The target was a type III secretion system (T3SS) needle protein of the YscE family, from Tibeticola.

Target sequence: MHPTIDLPAQATQPGPTSVTTASDIPKLIAALEGCLHPRAQRLRACLEREPQGAELERVRIEVLGLLTLSFGRREALRRLE

Starting antibody Fv, numbered sequentially along each chain: VH: EVQLVESGGGLVQPGGSLRLSCAASGFTFSDYTTHWVRQAPGKGLEWVGWIRPSSGSTDYADSVKGRFTISADTSKNTAYLQMNSLRAEDTAVYYCARGDTGLDYWGQGTLVTVSS VL: DIQMTQSPSSLSASVGDRVTITCRASQDIYGLLAWYQQKPGKAPKLLIYSADRLESGVPSRFSGSGSGTDFTLTISSLQPEDFATYYCQQAWESPFTFGQGTKVEIK

The predicted pose of the binder on its target:
Amino acid sequence: MHPTIDLPAQATQPGPTSVTTASDIPKLIAALEGCLHPRAQRLRACLEREPQGAELERVRIEVLGLLTLSFGRREALRRLE
Amino acid sequence: EVQLVESGGGLVQPGGSLRLSCAASGFTFSDYTTHWVRQAPGKGLEWVGWIRPSSGSTDYADSVKGRFTISADTSKNTAYLQMNSLRAEDTAVYYCARGDTGLDYWGQGTLVTVSS
Amino acid sequence: DIQMTQSPSSLSASVGDRVTITCRASQDIYGLLAWYQQKPGKAPKLLIYSADRLESGVPSRFSGSGSGTDFTLTISSLQPEDFATYYCQQAWESPFTFGQGTKVEIK
């Protein structure tokens, strides 16, 4: 079991790398499991279209925001690890 | 149409208690977080606390922690803010708001005045 | 707690002006920033979420940008209905703090 990061604003952990790639899409989709918020369905659909570049980064930020508001920061990061 | 309606504001003496309600309609209440935000007269917005639907958990700003309690009744689509040990600095308009990636719908607010 | 500092505290502008308001977080908030507009006697209205996503129904003259700790709200051509107070809010960690507000007044 990996420890849950209590995220400081320290430079040691910009969550995922500063560049999001298509190989991250399955993890983003999996992170939305059990999220009851209706926006989760829209975000899953967006990810299934395999966005790239800046669009993928914007979708990733939106996923992070939804998870943070739904479950809190610690759980959001755990889902995205 | 999504609506949030606060009620229960009024005048209360320091040290008193008051319970606010936030009645939600037009959406599945348990799918979204509910936030309380207050605004003292002539001042900015201050986040007070929230309740999360998936775990039932809450969190609070330090200024109210230990004095305020947020709860919800999903059968009534209503969130509550129980305010105890009220102080003059708690005087504000209290809003409830629906949590998305931002606070996308807000009630009209209810005024709480804490004064001798 | 994450402190949010807006600049300027107030500004005067004319219809048609380009207006820029900045918001600085005391630590990285990972793009999780919202902007709100509030008119006197009214509840705040969400304009922008996740730094640069325009809320439905908000005019396209509003835009957001920024990352890390520095964020900007821009109104490309100020309209009479845009005279209001604007707040930023971080949505990264509770307490989900607001900036102190920026009042935009008619010149």

Nothing here was measured: every structure was predicted, and every binding outcome was computed from those structures.

The first variant carried light Y49K. This framework tyrosine hydrogen-bonded to target Arg39 and lay against both Arg39 and Glu62. The variant underperformed the starting design in silico and could not be placed reliably on the target. Lysine may have suffered from lacking the ring and from bringing a positive charge near Arg39.

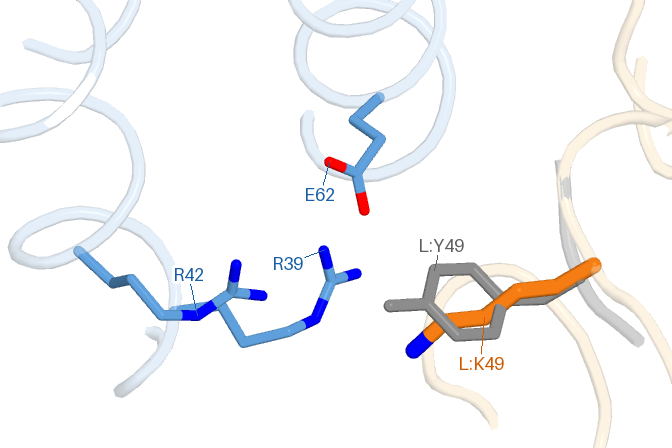
Light Y49K near target Arg39, Arg42 and Glu62, with the old side chain gray, the new one orange and target residues blue. In every panel, a dashed line is a polar contact in that particular model; only those that persist from model to model count as bonds in the text.

Heavy G99K replaced a CDR-H3 glycine that only grazed target His37. It was a poorer predicted binder than the starting design, and its binding mode was uncertain. A long, charged side chain probably could not be accommodated here.

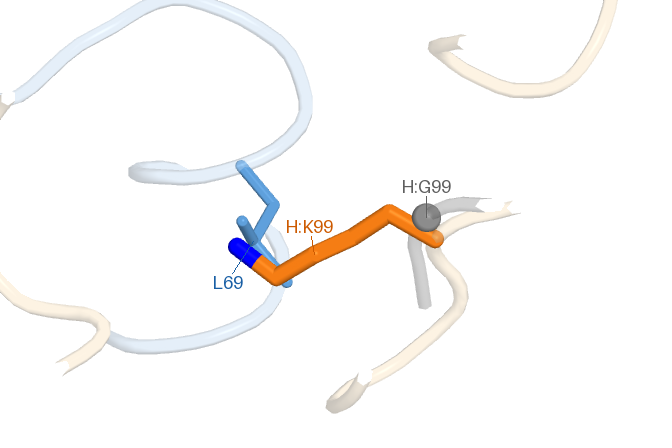
Heavy G99K, laid onto the earlier design's pose, with target Leu69.

In CDR-L3, light W92L exchanged a tryptophan that rested against target Leu64, Arg73 and Leu77. This variant underperformed in silico, and no dependable complex emerged. Leucine is also hydrophobic, but was likely too small to span those residues as the broad indole ring had.

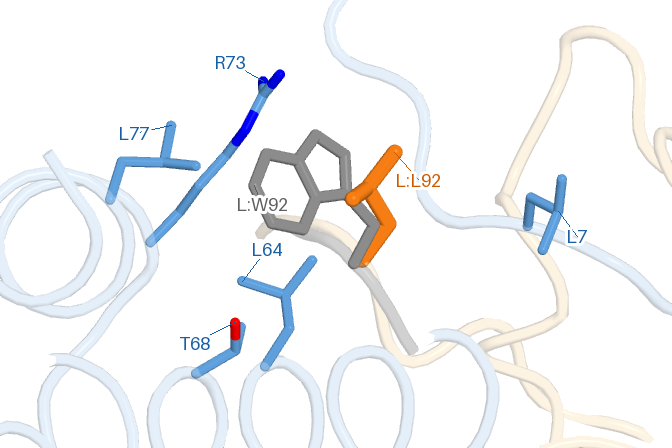
Light W92L with target Leu7, Leu64, Thr68, Arg73 and Leu77.

Heavy T101L altered a CDR-H3 threonine that touched target Gly65 and Leu66. It outperformed the starting design in silico and became the current lead. Leucine kept both contacts and also reached target Arg39 and Glu62, suggesting that it filled the space better, with its nonpolar surface against their side-chain carbons. The gain came despite light Tyr49 losing its hydrogen bond to Arg39, heavy Asp100 packing less against that arginine, and light Tyr30 leaving target Pro14.

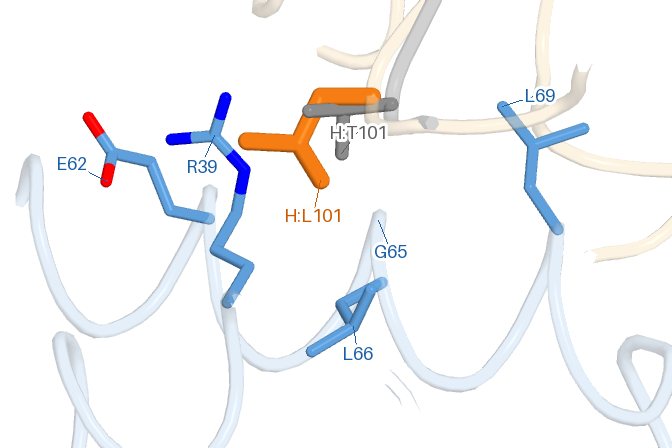
Heavy T101L with target Arg39, Glu62, Gly65, Leu66 and Leu69.

Light D28E lengthened a CDR-L1 aspartate that had no consistent contact with the target. Predicted binding was essentially unchanged, and the current lead was kept. Glutamate made no lasting contact either, so this conservative substitution probably had little to act on.

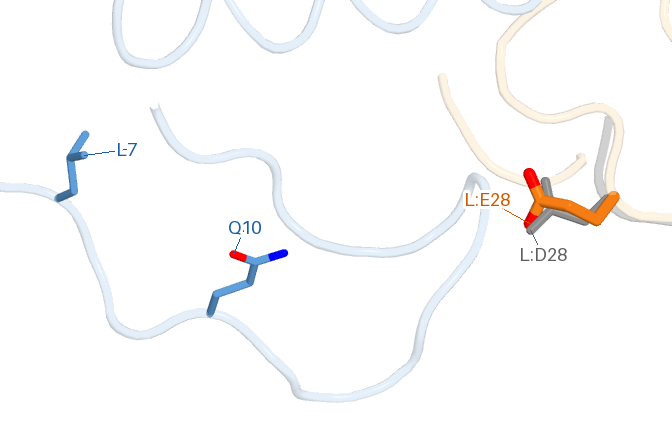
Light D28E with target Leu7 and Gln10.

Next came heavy D100Y. This CDR-H3 aspartate lay against target His37, hydrogen-bonded to it and formed a salt bridge with target Arg39. The variant was a far poorer predicted binder than the current lead, with no trustworthy placement on the target. Tyrosine removed the charge that paired with Arg39 and added considerable bulk, and either could have been responsible.

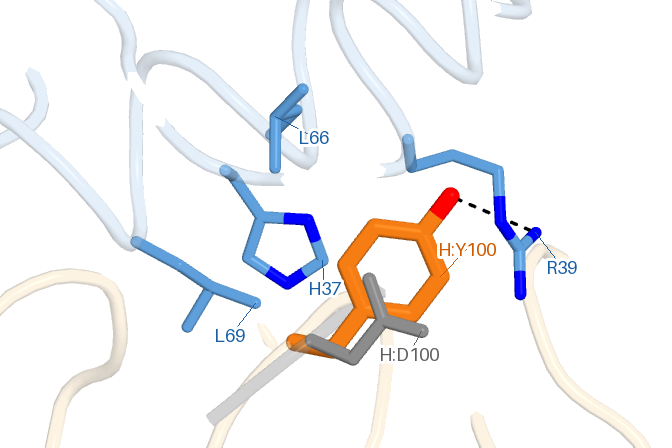
Heavy D100Y with target His37, Arg39, Leu66 and Leu69.

Heavy L101G removed the side chain that contacted target Arg39, Glu62, Gly65 and Leu66. In silico, it underperformed the current lead by a wide margin. Glycine merely brushed target Arg39 and Leu69, and heavy Asp31 lost contact with target Leu36. The substitution likely left a cavity and may also have loosened the loop.

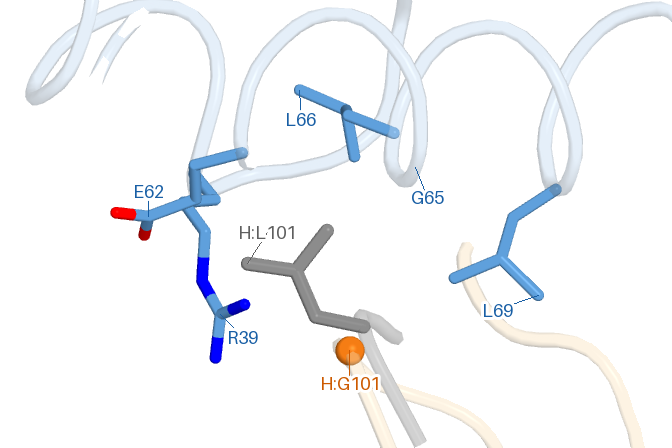
Heavy L101G with target Arg39, Glu62, Gly65, Leu66 and Leu69.

Heavy L101Y put an aromatic ring in place of the same leucine. The result was a much poorer predicted binder. Tyrosine still touched target Arg39, Glu62 and Leu66, but not Gly65. Heavy Asp31 shifted from target Leu36 to Pro38, heavy Asp100 pressed against Arg39 again, and light Asp52 lost a salt bridge with target Arg58. These changes suggested that the ring displaced the interface, and that leucine suited the site in shape as well as size.

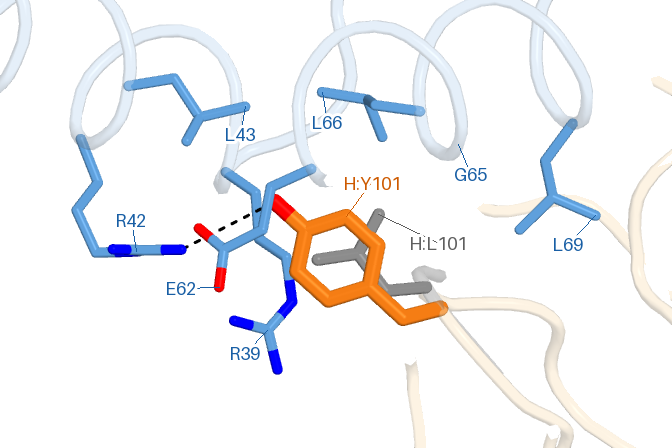
Heavy L101Y with target Arg39, Arg42, Leu43, Glu62, Gly65, Leu66 and Leu69.

Light E93D shortened a CDR-L3 glutamate that lay against target Arg73 and formed a salt bridge with it. This variant was a better predicted binder and became the current lead, carrying heavy T101L with it. Aspartate made the same contacts, while light Asp52 lost its salt bridge with target Arg58. The contacts did not explain the gain, although a shorter, less flexible side chain may hold the same ion pair at a lower entropic cost.

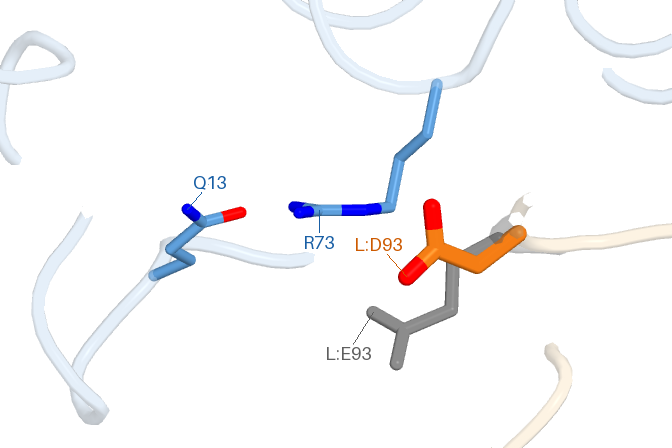
Light E93D with target Gln13 and Arg73.

Light A91Y enlarged a CDR-L3 alanine that touched target Leu69 and hydrogen-bonded through its backbone to target Thr68. It underperformed the current lead in silico. Tyrosine contacted Leu69 and target Gly65, but the hydrogen bond disappeared, as did the contact between light Leu32 and target Ile61. The ring probably kept the loop from approaching as closely as alanine allowed.

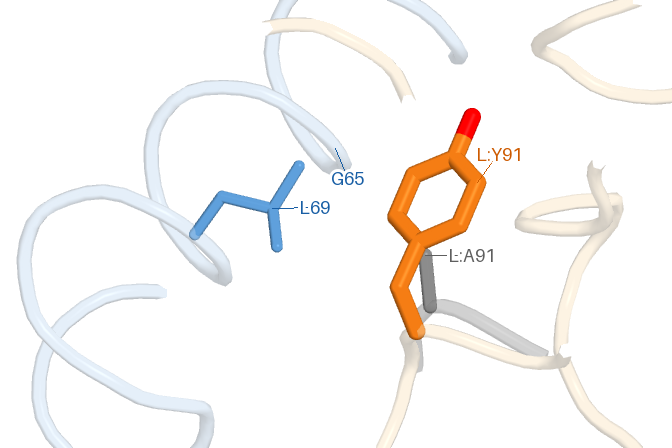
Light A91Y with target Gly65 and Leu69.

Heavy D100F returned to the aspartate that engaged target His37 and Arg39. The variant fell far short of the current lead in silico, and its position on the target was unresolved. Phenylalanine could supply neither the hydrogen bond nor the salt bridge, which likely accounted for the drop.

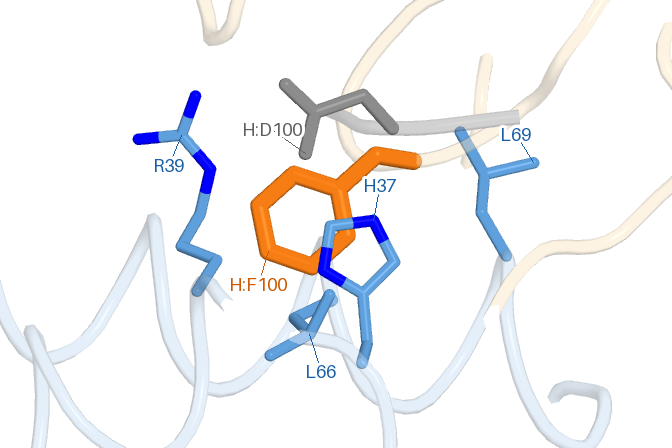
Heavy D100F, laid onto the earlier design's pose, with target His37, Arg39, Leu66 and Leu69.

Heavy D100Q replaced that aspartate with a neutral, polar amide. It was a far poorer predicted binder and gave no convincing complex. Glutamine can hydrogen-bond and is slimmer than an aromatic residue, so ring bulk alone seemed an insufficient explanation at this position. The negative charge, perhaps together with aspartate's short reach, appeared to matter.

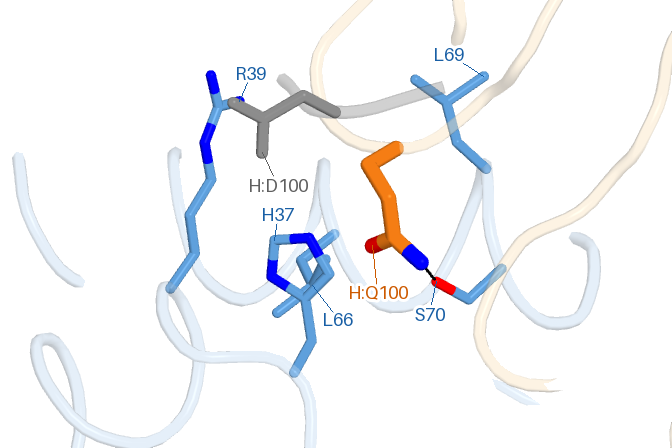
Heavy D100Q with target His37, Arg39, Leu66, Leu69 and Ser70.

Heavy D100Y was then tried again, now alongside light E93D, with the aspartate's His37 and Arg39 contacts still in place beforehand. It underperformed the current lead severely in silico, again without a reliable binding mode. Like the other substitutions at this position, it had removed the carboxylate, the probable common cause.

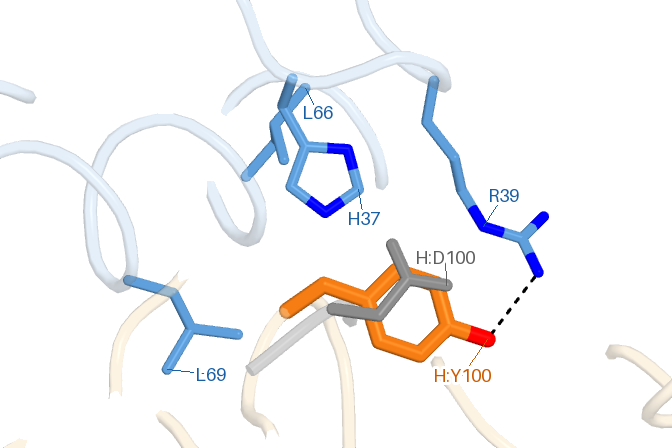
Heavy D100Y in the light E93D background, with target His37, Arg39, Leu66 and Leu69.

Heavy G102D added an acidic side chain to a CDR-H3 glycine that made only glancing contact with target Leu69. This was a much poorer predicted binder, and the complex could not be modelled with confidence. A charge beside that leucine may have been costly to bury, or the loop may have needed glycine's small size and backbone freedom.

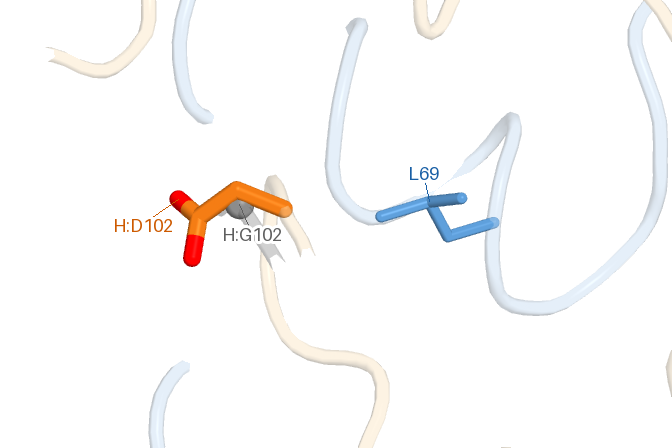
Heavy G102D with target Leu69.

In CDR-L2, light R53L replaced an arginine that formed a salt bridge with target Glu62 but also sat near the like charge of target Arg58. The variant underperformed greatly in silico. Leucine touched Glu62 without pairing with its charge. Heavy Gly99 also lost a backbone hydrogen bond to target His37, while light Leu32 and Ala91 lost contact with target Ile61 and Leu69, respectively. The salt bridge was apparently worth more than relief from the repulsion, and may have steadied the wider interface.

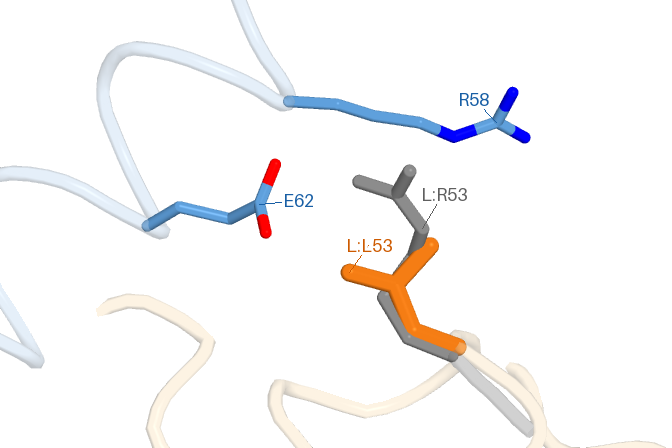
Light R53L with target Arg58 and Glu62.

Heavy G99T changed the glycine whose backbone, in the current lead, hydrogen-bonded to target His37. It outperformed that design in silico and was kept. Threonine preserved the bond, rested against target Leu69 and hydrogen-bonded to the Leu69 backbone. Heavy His35 also gained a hydrogen bond to that backbone, heavy Thr33 moved its own from the backbone of Leu69 to that of target Ser70, and light Phe96 reached target Thr68. A compact side chain with a hydroxyl seemed to fit where the long, charged lysine had not.

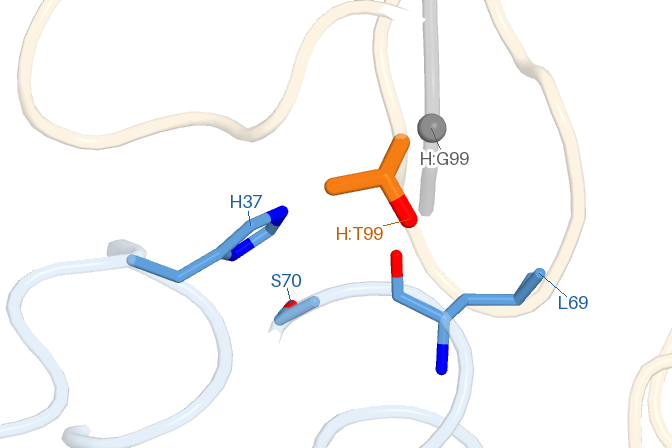
Heavy G99T with target His37, Leu69 and Ser70.

The best design overall combined heavy G99T+T101L with light E93D. It was a far better predicted binder than the starting design, and its interface was modelled with confidence.

Final sequence: VH: EVQLVESGGGLVQPGGSLRLSCAASGFTFSDYTTHWVRQAPGKGLEWVGWIRPSSGSTDYADSVKGRFTISADTSKNTAYLQMNSLRAEDTAVYYCARTDLGLDYWGQGTLVTVSS VL: DIQMTQSPSSLSASVGDRVTITCRASQDIYGLLAWYQQKPGKAPKLLIYSADRLESGVPSRFSGSGSGTDFTLTISSLQPEDFATYYCQQAWDSPFTFGQGTKVEIK

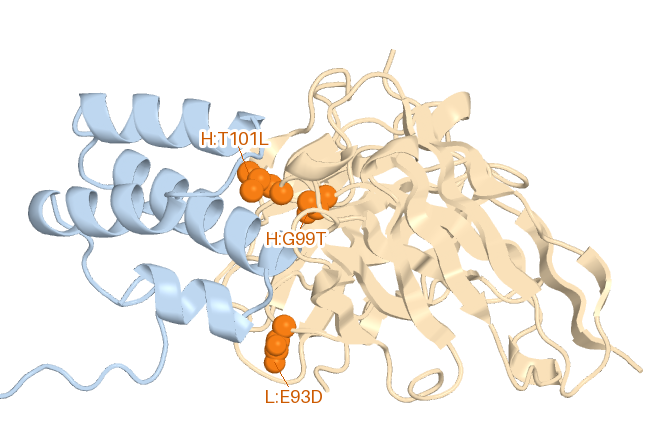
The final complex, with the target pale blue, the binder pale orange and side chains that differ from the start as orange spheres.

Against this target, the predictions favored close packing along the helical stretch from Glu62 to Leu69, flanked by charge pairs. CDR-H3 did best with a small hydrogen-bonding threonine at heavy 99 beside target Leu69, aspartate at heavy 100 facing target His37 and Arg39, a medium-sized aliphatic leucine at heavy 101 against target Glu62 and Leu66, and glycine at heavy 102. Heavy Thr33, His35 and Arg52 added hydrogen bonds to the target backbone at Leu69 and Ser70, though they were never varied.

On the light chain, the predictions favored arginine at 53 for target Glu62, a small alanine at 91 near target Thr68 and Leu69, a broad tryptophan at 92 over target Leu64, Arg73 and Leu77, and a short acidic residue at 93 for target Arg73. They disfavored neutralizing heavy Asp100 or light Arg53, shrinking heavy Leu101 or light Trp92, placing tyrosine at heavy 101 or light 91, and introducing lysine at heavy 99 or light 49, or aspartate at heavy 102.